# A minibinder at the surface of antirestriction protein ArdA

The target was the antirestriction protein ArdA from Campylobacterales.

Target sequence: MLKVFITDLSAYNKGHLHGEWISLPCDDLEEIVSKILTSGENLCALNYGYEKHEEYFITDWEWEEISLWDISEYENIFELNSTIEKLESLSVIELKAIKFLIEQSIVSNIDEALDKYEDVVIYENTSLKEYSYTLIEELYDLKSIPSIISNNIDYESIAIDLSYEGIYYEMDDDLIEYIN

Starting binder sequence: SKELDEQAQALLKQIRKVKFEKALLKKQVAQGGDEGRNAELRAIIAEAEKELERLIAQLHAVFQARREAAQ

Here is the predicted structure of the unmutated complex.
Amino acid sequence: MLKVFITDLSAYNKGHLHGEWISLPCDDLEEIVSKILTSGENLCALNYGYEKHEEYFITDWEWEEISLWDISEYENIFELNSTIEKLESLSVIELKAIKFLIEQSIVSNIDEALDKYEDVVIYENTSLKEYSYTLIEELYDLKSIPSIISNNIDYESIAIDLSYEGIYYEMDDDLIEYIN
Amino acid sequence: SKELDEQAQALLKQIRKVKFEKALLKKQVAQGGDEGRNAELRAIIAEAEKELERLIAQLHAVFQARREAAQ
């Protein structure tokens, strides 16, 4: 889901870019971090003598399917790992809902997003005009209306009306409906 | 459960209808015109807002029940 590059801070301060890419969620994260720091200690000992390395930070990241948020250099990677673990069971559609809630600042943290993402409906690769037709067809029985009326519905005007009420949003190529 | 999914879809359809019709009434009020008519429209809008609050609360109860059933 998310790749992070964990960098040994002590080695970095001595001019060595020493670290590894780690895929989250990761079951043995503590062990891997310990190995990064131990190998950094050994690398630096050649020129500086042995010193214990205890600190690390995130210097790069890559979201594998969908970019959900920006990662902080000093983010707690064990908390991040736990957060990513909670997201692992979600579909791409559900992850887009999480992204929307974060981008709009509707939620303050991921646990709130996990409580609220069901209020978000995603229509992939859909314009508001395309959706206005689908909405009207869903809400009203167009076949029970005289065809001279139903064939002359101004869906462009309906789309404009929907856009003014703040009911619908665009995110990337998708249409977002937020129920609350 | 399939029953809970059907309940959620029915509530969503009602919510969308009330929101859309409320939006149309708000547009008429914004256009100006007769104050007596606009006062009536504002009253209908206020009732629609109360209805939305009730429907959204019911929808959230269905979502909560669906989460608990999935545990």

All structures and changes in binding described here were predicted by computation, and none was measured.

## Binder helix 1 and the acidic residues of the target

The first variant, p.Arg16Lys, ranked worse than the starting design and was not kept. In binder helix 1, Arg16 had hydrogen-bonded to target Tyr123, rested against target Leu135 and Glu177, and formed salt bridges with target Glu138 and Glu177. Lysine preserved most of this but lost Glu177, and new packing by binder Phe20 and Ile56 did not compensate. Arginine's broad guanidinium group probably spanned the target's carboxylates in a way that lysine's compact amino group could not.

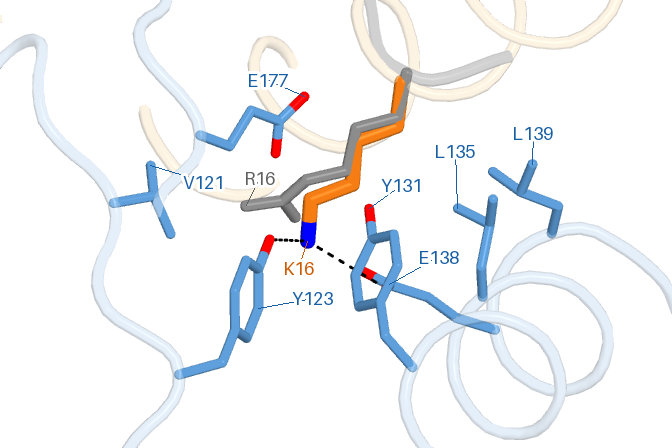
The p.Arg16Lys edit, with the old side chain in gray, the new one in orange and target residues, including Tyr123, Leu135, Glu138 and Glu177, in blue. In every panel, a dashed line is a polar contact in that particular model; some don't hold up in repeat predictions, and the text doesn't count them.

The combination p.Ala23Tyr + p.Phe63Asn + p.Arg66Gln also ranked below the start. In helix 1, the small Ala23 had lain against target Glu165, whereas tyrosine reached to target Asp161 and hydrogen-bonded to it. In helix 2, Asn63 only grazed target Glu118, against which phenylalanine had packed, and Gln66 gave up the salt bridge to that same residue. Binder Glu21 also lost its hydrogen bond to target Tyr140. A looser hold on Glu118 was a plausible cause, but the edits were not tested separately.

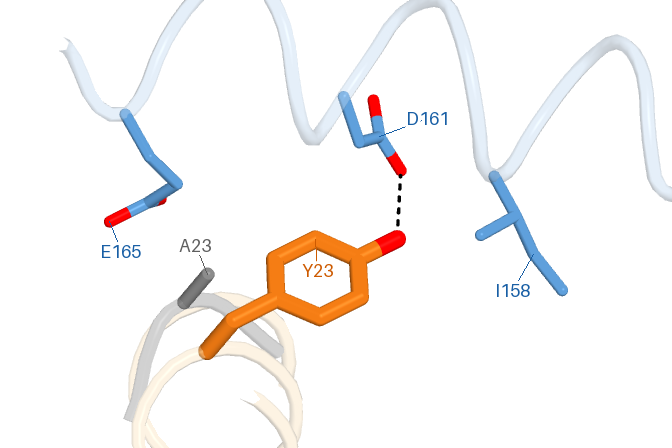
The p.Ala23Tyr edit beside target Ile158, Asp161 and Glu165.

## The early turns of helix 1, near target Glu138 and Ile179

With p.Lys13Val, the binder ranked better than the start and became the best design so far. Lys13 had touched target Glu138 and Leu139 without forming a salt bridge. Valine kept the contact with Glu138, while binder Phe20 picked up Leu139. The lysine's charge had apparently contributed little, and a short nonpolar side chain may have let its neighbors settle more favorably.

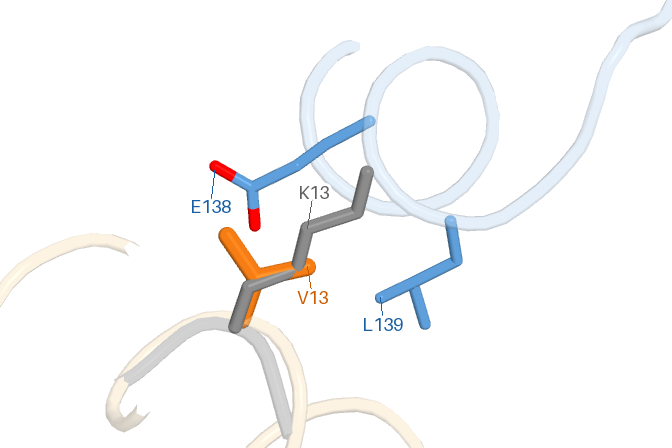
The p.Lys13Val edit beside target Glu138 and Leu139.

Added to the Val13 design, p.Leu12Lys left the ranking about the same and was set aside. Lysine lay against target Ile179 as leucine had, and binder Ile56 gained a contact with target Asn180. The methylene chain of lysine can stand in for an aliphatic side chain when its charged tip reaches water, which may explain the tolerance.

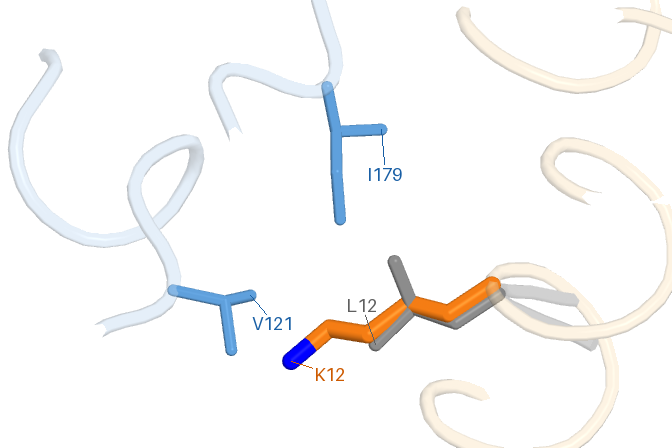
The p.Leu12Lys edit near target Val121 and Ile179.

The variant p.Leu12Lys + p.Val13Lys + p.Lys26Arg ranked roughly level with the Val13 design, which remained the best so far. Lys12 touched target Val121 as well as Ile179, and the restored Lys13 stayed against target Glu138. Farther along helix 1, Arg26 retained the salt bridge to target Glu165 and added packing against it. Binder Lys19 and Ile56 also gained contacts with target Asn180. Since valine had outranked lysine at position 13 on its own, the other edits may have offset the cost of the reversal.

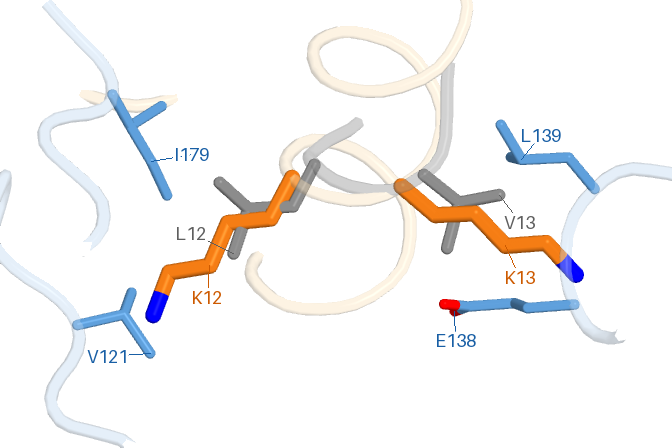
The p.Leu12Lys + p.Val13Lys edits with target Val121, Glu138, Leu139 and Ile179.

## The middle of helix 1 and positions along helix 2

The edits p.Lys19Gln + p.Lys26Arg + p.Leu41Asn together ranked better, and all were carried forward alongside Val13. Lys19 had packed against target Ile167 and hydrogen-bonded to the backbone of target Ile179, whereas glutamine only brushed Ile167 and nearby target residues. Arg26 again added packing to its salt bridge with target Glu165. Position 41, in helix 2, had no lasting contact with the target before or after.

Elsewhere, binder Lys27 gained a hydrogen bond to target Ser157, and binder Ile56 came against target Ile179 and Asn180. The gain may have come from a small adjustment across the interface, and no single edit could be credited with it.

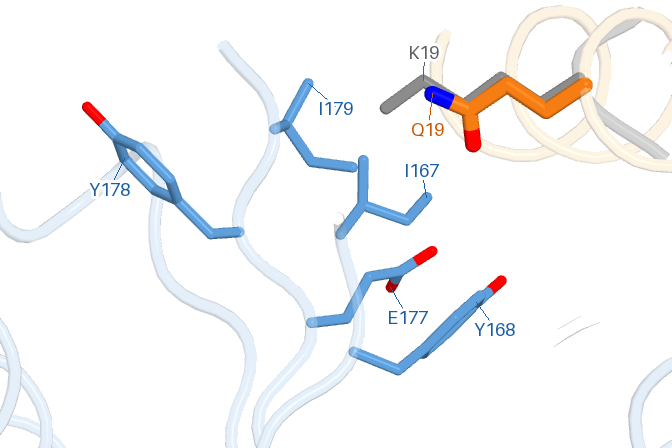
The p.Lys19Gln edit among target Ile167, Tyr168, Glu177, Tyr178 and Ile179.

The variant p.Ala69Leu ranked about the same as this new best design and was not retained. Near the end of helix 2, neither alanine nor leucine engaged the target steadily, so the added nonpolar surface presumably had nothing to cover. A new contact between binder Ile15 and target Ile179 brought no evident benefit.

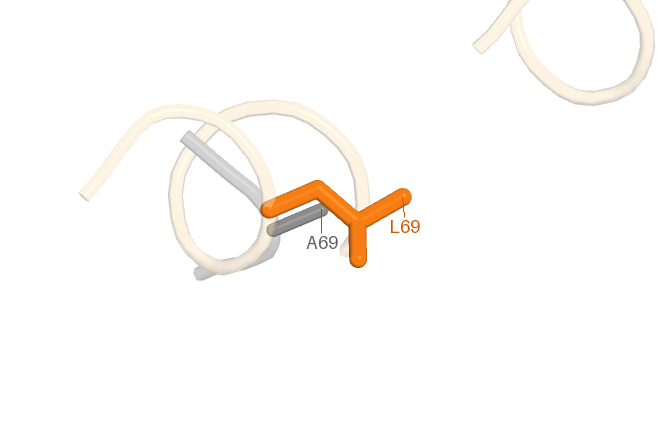
The p.Ala69Leu edit, with no target residue close enough to be drawn.

Back in helix 1, p.Lys17Trp ranked far worse than the best design so far. Lysine had rested on target Leu139, and tryptophan reached both Leu139 and target Tyr140. Other contacts appeared too, including a hydrogen bond from binder Arg16 to target Tyr131. However, binder Glu21 lost its hydrogen bond to Tyr140, and binder Val13 and Ala23 parted from target Glu138 and Glu165, respectively. The bulky indole may have shifted the helix, enlarging its own contact at the expense of the overall fit.

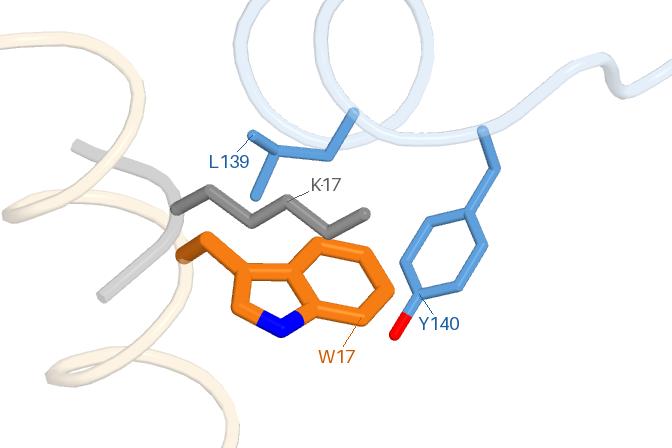
The p.Lys17Trp edit beside target Leu139 and Tyr140.

Reversing a charge in helix 2 with p.Arg37Glu made no appreciable difference to the ranking, and Arg37 stayed. Neither side chain had a stable partner on the target, although binder His60 lost its packing against target Asp119 in the variant. Position 37 probably lay too far from the acidic target surface for its charge to matter much.

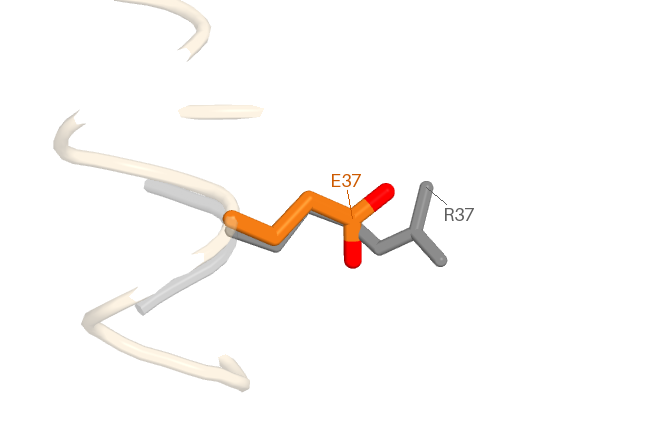
The p.Arg37Glu edit, with no target residue within drawing distance.

## Nonpolar surfaces around target Ile136 and Ile179

The variant p.Phe20Gln ranked far worse and was discarded. In the best design so far, Phe20 projected from helix 1 into a hydrophobic patch made of target Leu135, Ile136, Leu139, Tyr140 and Ile158. With glutamine, the binder could not be placed reliably on the target, so there were no new contacts to interpret. A polar amide would be expected to cover this patch poorly and to be costly to remove from water.

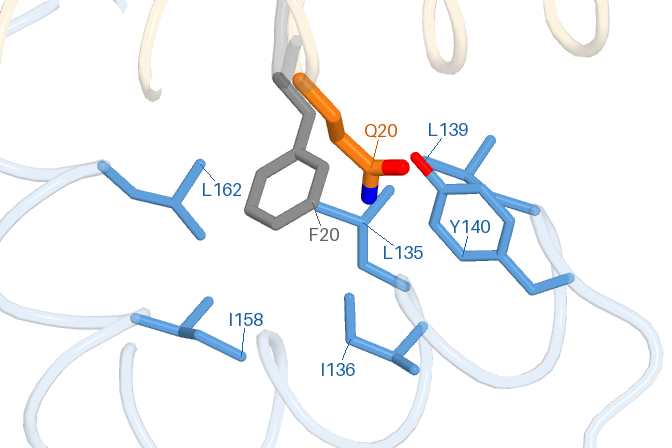
The p.Phe20Gln variant laid onto the earlier design's pose, with target Leu135, Ile136, Leu139, Tyr140, Ile158 and Leu162.

At the same position, p.Phe20Glu likewise ranked far below the best design so far. Again the aromatic ring was gone and no dependable bound arrangement emerged. Glutamate would have put a negative charge among nonpolar side chains on an already acidic target. Because neutral glutamine had also fared badly, the loss of the large hydrophobic ring was the likeliest shared cause. Phe20 was retained.

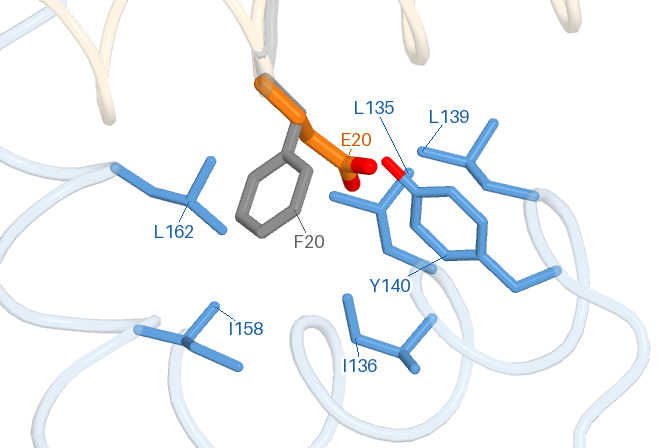
The p.Phe20Glu variant overlaid on the earlier design's pose, among target Leu135, Ile136, Leu139, Tyr140, Ile158 and Leu162.

The ranking was essentially unchanged by p.Leu12Ile, and leucine was kept. Isoleucine met target Ile179 just as leucine had. Binder Ile15 gained a contact with that residue while binder Ile56 lost its own, and binder Arg16 added a hydrogen bond to target Tyr131. Together with the earlier lysine variant, this suggested that position 12 could meet Ile179 with hydrocarbon chains of different shapes.

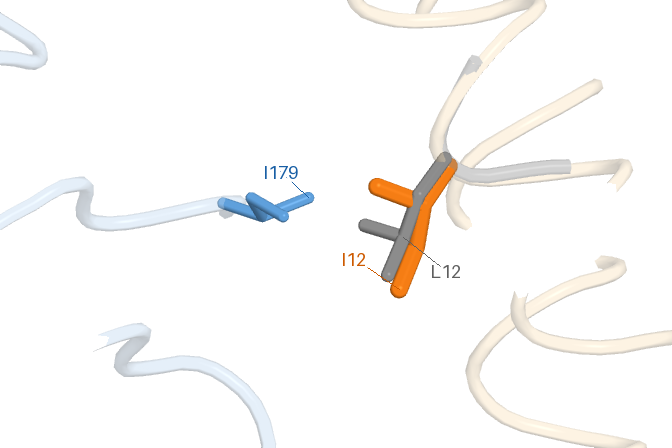
The p.Leu12Ile edit beside target Ile179.

## Helix 1 along target Glu165, Leu139 and Asp161

The variant p.Lys22Arg ranked better and became the best design so far. Lys22 had made only glancing contact with target Glu165, whereas arginine formed a salt bridge to it, joining binder Arg26 at that carboxylate. No other contact changed. Arginine's longer reach and planar array of hydrogen-bond donors probably turned a marginal encounter into a steady ion pair.

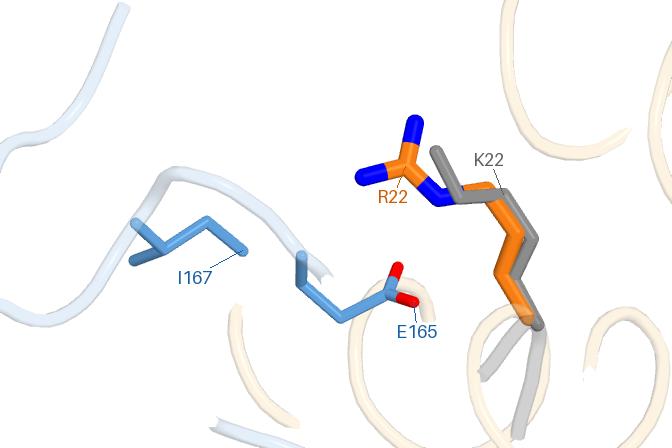
The p.Lys22Arg edit near target Glu165 and Ile167.

Built on the Arg22 design, p.Arg16Phe + p.Lys17Trp + p.Ala23Lys ranked far worse and was dropped. Arg16 had linked target Tyr123, Glu138 and Glu177, while Lys17 had touched target Leu139 and Ala23 target Glu165. The variant yielded no trustworthy placement on the target. Phenylalanine could not supply arginine's polar bonds, Trp17 had already ranked poorly alone, and lysine may have crowded the space occupied by alanine. How much each edit contributed remained unresolved.

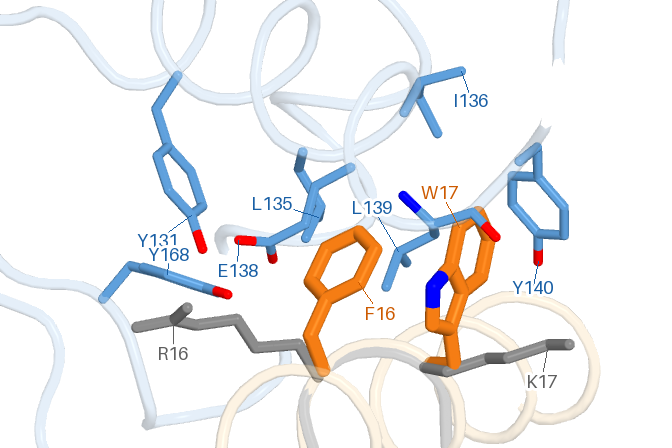
The p.Arg16Phe + p.Lys17Trp edits laid onto the earlier design's pose, with target residues including Tyr131, Leu135, Glu138, Leu139 and Tyr140.

With p.Lys27Leu, the binder ranked on a par with the best design so far, and the edit was not adopted. Late in helix 1, Lys27 had hydrogen-bonded to target Ser157 and had both packed against and formed a salt bridge with target Asp161. Leucine kept only the packing. Binder Phe20 gained target Leu162 and binder Arg67 bonded to the backbone of target Asp115, while binder Glu21 lost its bond to target Tyr140. The lysine's polar contacts thus appeared replaceable when a substantial side chain remained.

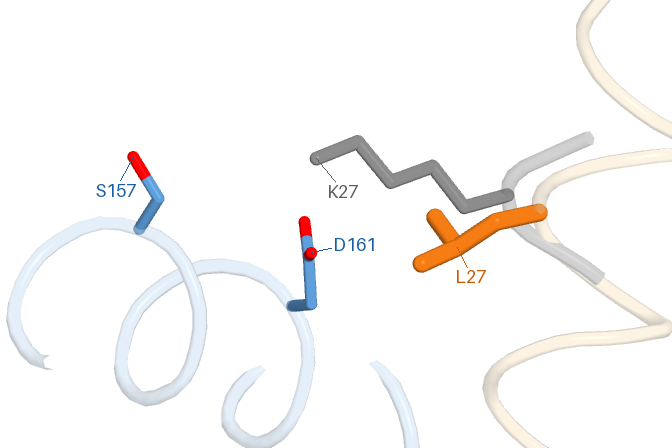
The p.Lys27Leu edit beside target Ser157 and Asp161.

Removing that side chain with p.Lys27Gly gave a far worse ranking than the best design so far. Glycine lost the bond to target Ser157 and scarcely reached target Asp161, which binder Leu24 now touched. Binder Gln19 also lost contact with target Ile167. Since leucine had been tolerated, the missing charge alone was an unlikely explanation. Lost packing, glycine's tendency to destabilize helices, or both fitted the results better.

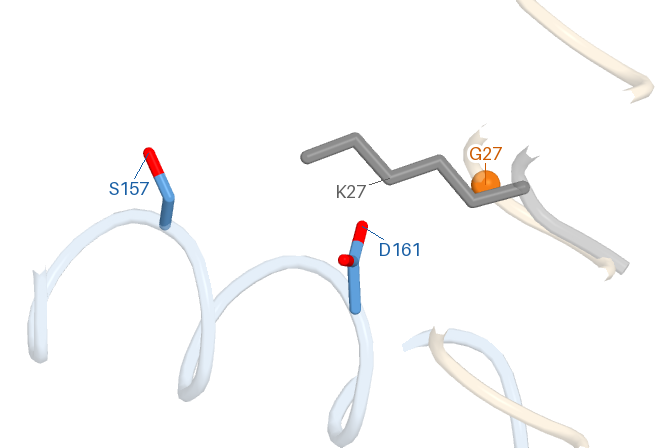
The p.Lys27Gly edit beside target Ser157 and Asp161.

## The interface as a whole

The best design overall carried p.Lys13Val + p.Lys19Gln + p.Lys22Arg + p.Lys26Arg + p.Leu41Asn. It ranked far better than the starting design, and its interface was predicted with confidence.

Final binder sequence: SKELDEQAQALLVQIRKVQFERALLRKQVAQGGDEGRNAENRAIIAEAEKELERLIAQLHAVFQARREAAQ

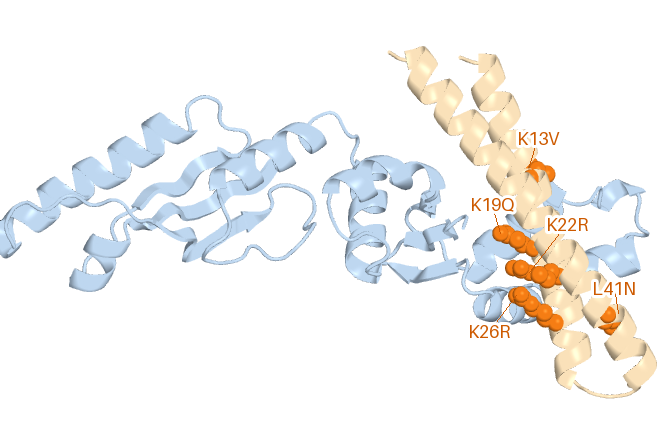
The whole final complex, with the target in pale blue, the binder in pale orange and the side chains that differ from the start as orange spheres.

The predictions favored a helix with a hydrophobic anchor flanked by basic side chains that could reach the target's carboxylates. Binder Phe20 supplied the anchor against target Ile136, Leu139, Tyr140 and Ile158. Arginine was preferred to lysine at binder position 16, between target Glu138 and Glu177, and at position 22, beside target Glu165. Binder Arg26 also paired with Glu165, although its benefit was never isolated. Valine was favored over lysine at binder position 13, while position 27 accepted lysine or leucine, both helix-compatible side chains able to lie against target Asp161.

On helix 2, binder Ile56 met target Ile179 and Asn180, binder His60 bonded to target Asp119, and binder Phe63, Arg66 and Arg67 gathered around target Glu118. None of these was edited alone, so their separate worth remained uncertain. Binder position 12 tolerated leucine, isoleucine or lysine, and single edits away from the interface, at 37 and 69, made little difference.

The predictions disfavored a polar or acidic residue at binder position 20, tryptophan at 17 and glycine at 27. Both combinations that enlarged binder Ala23 also ranked worse, which made a small residue the cautious choice there, though an unproven one.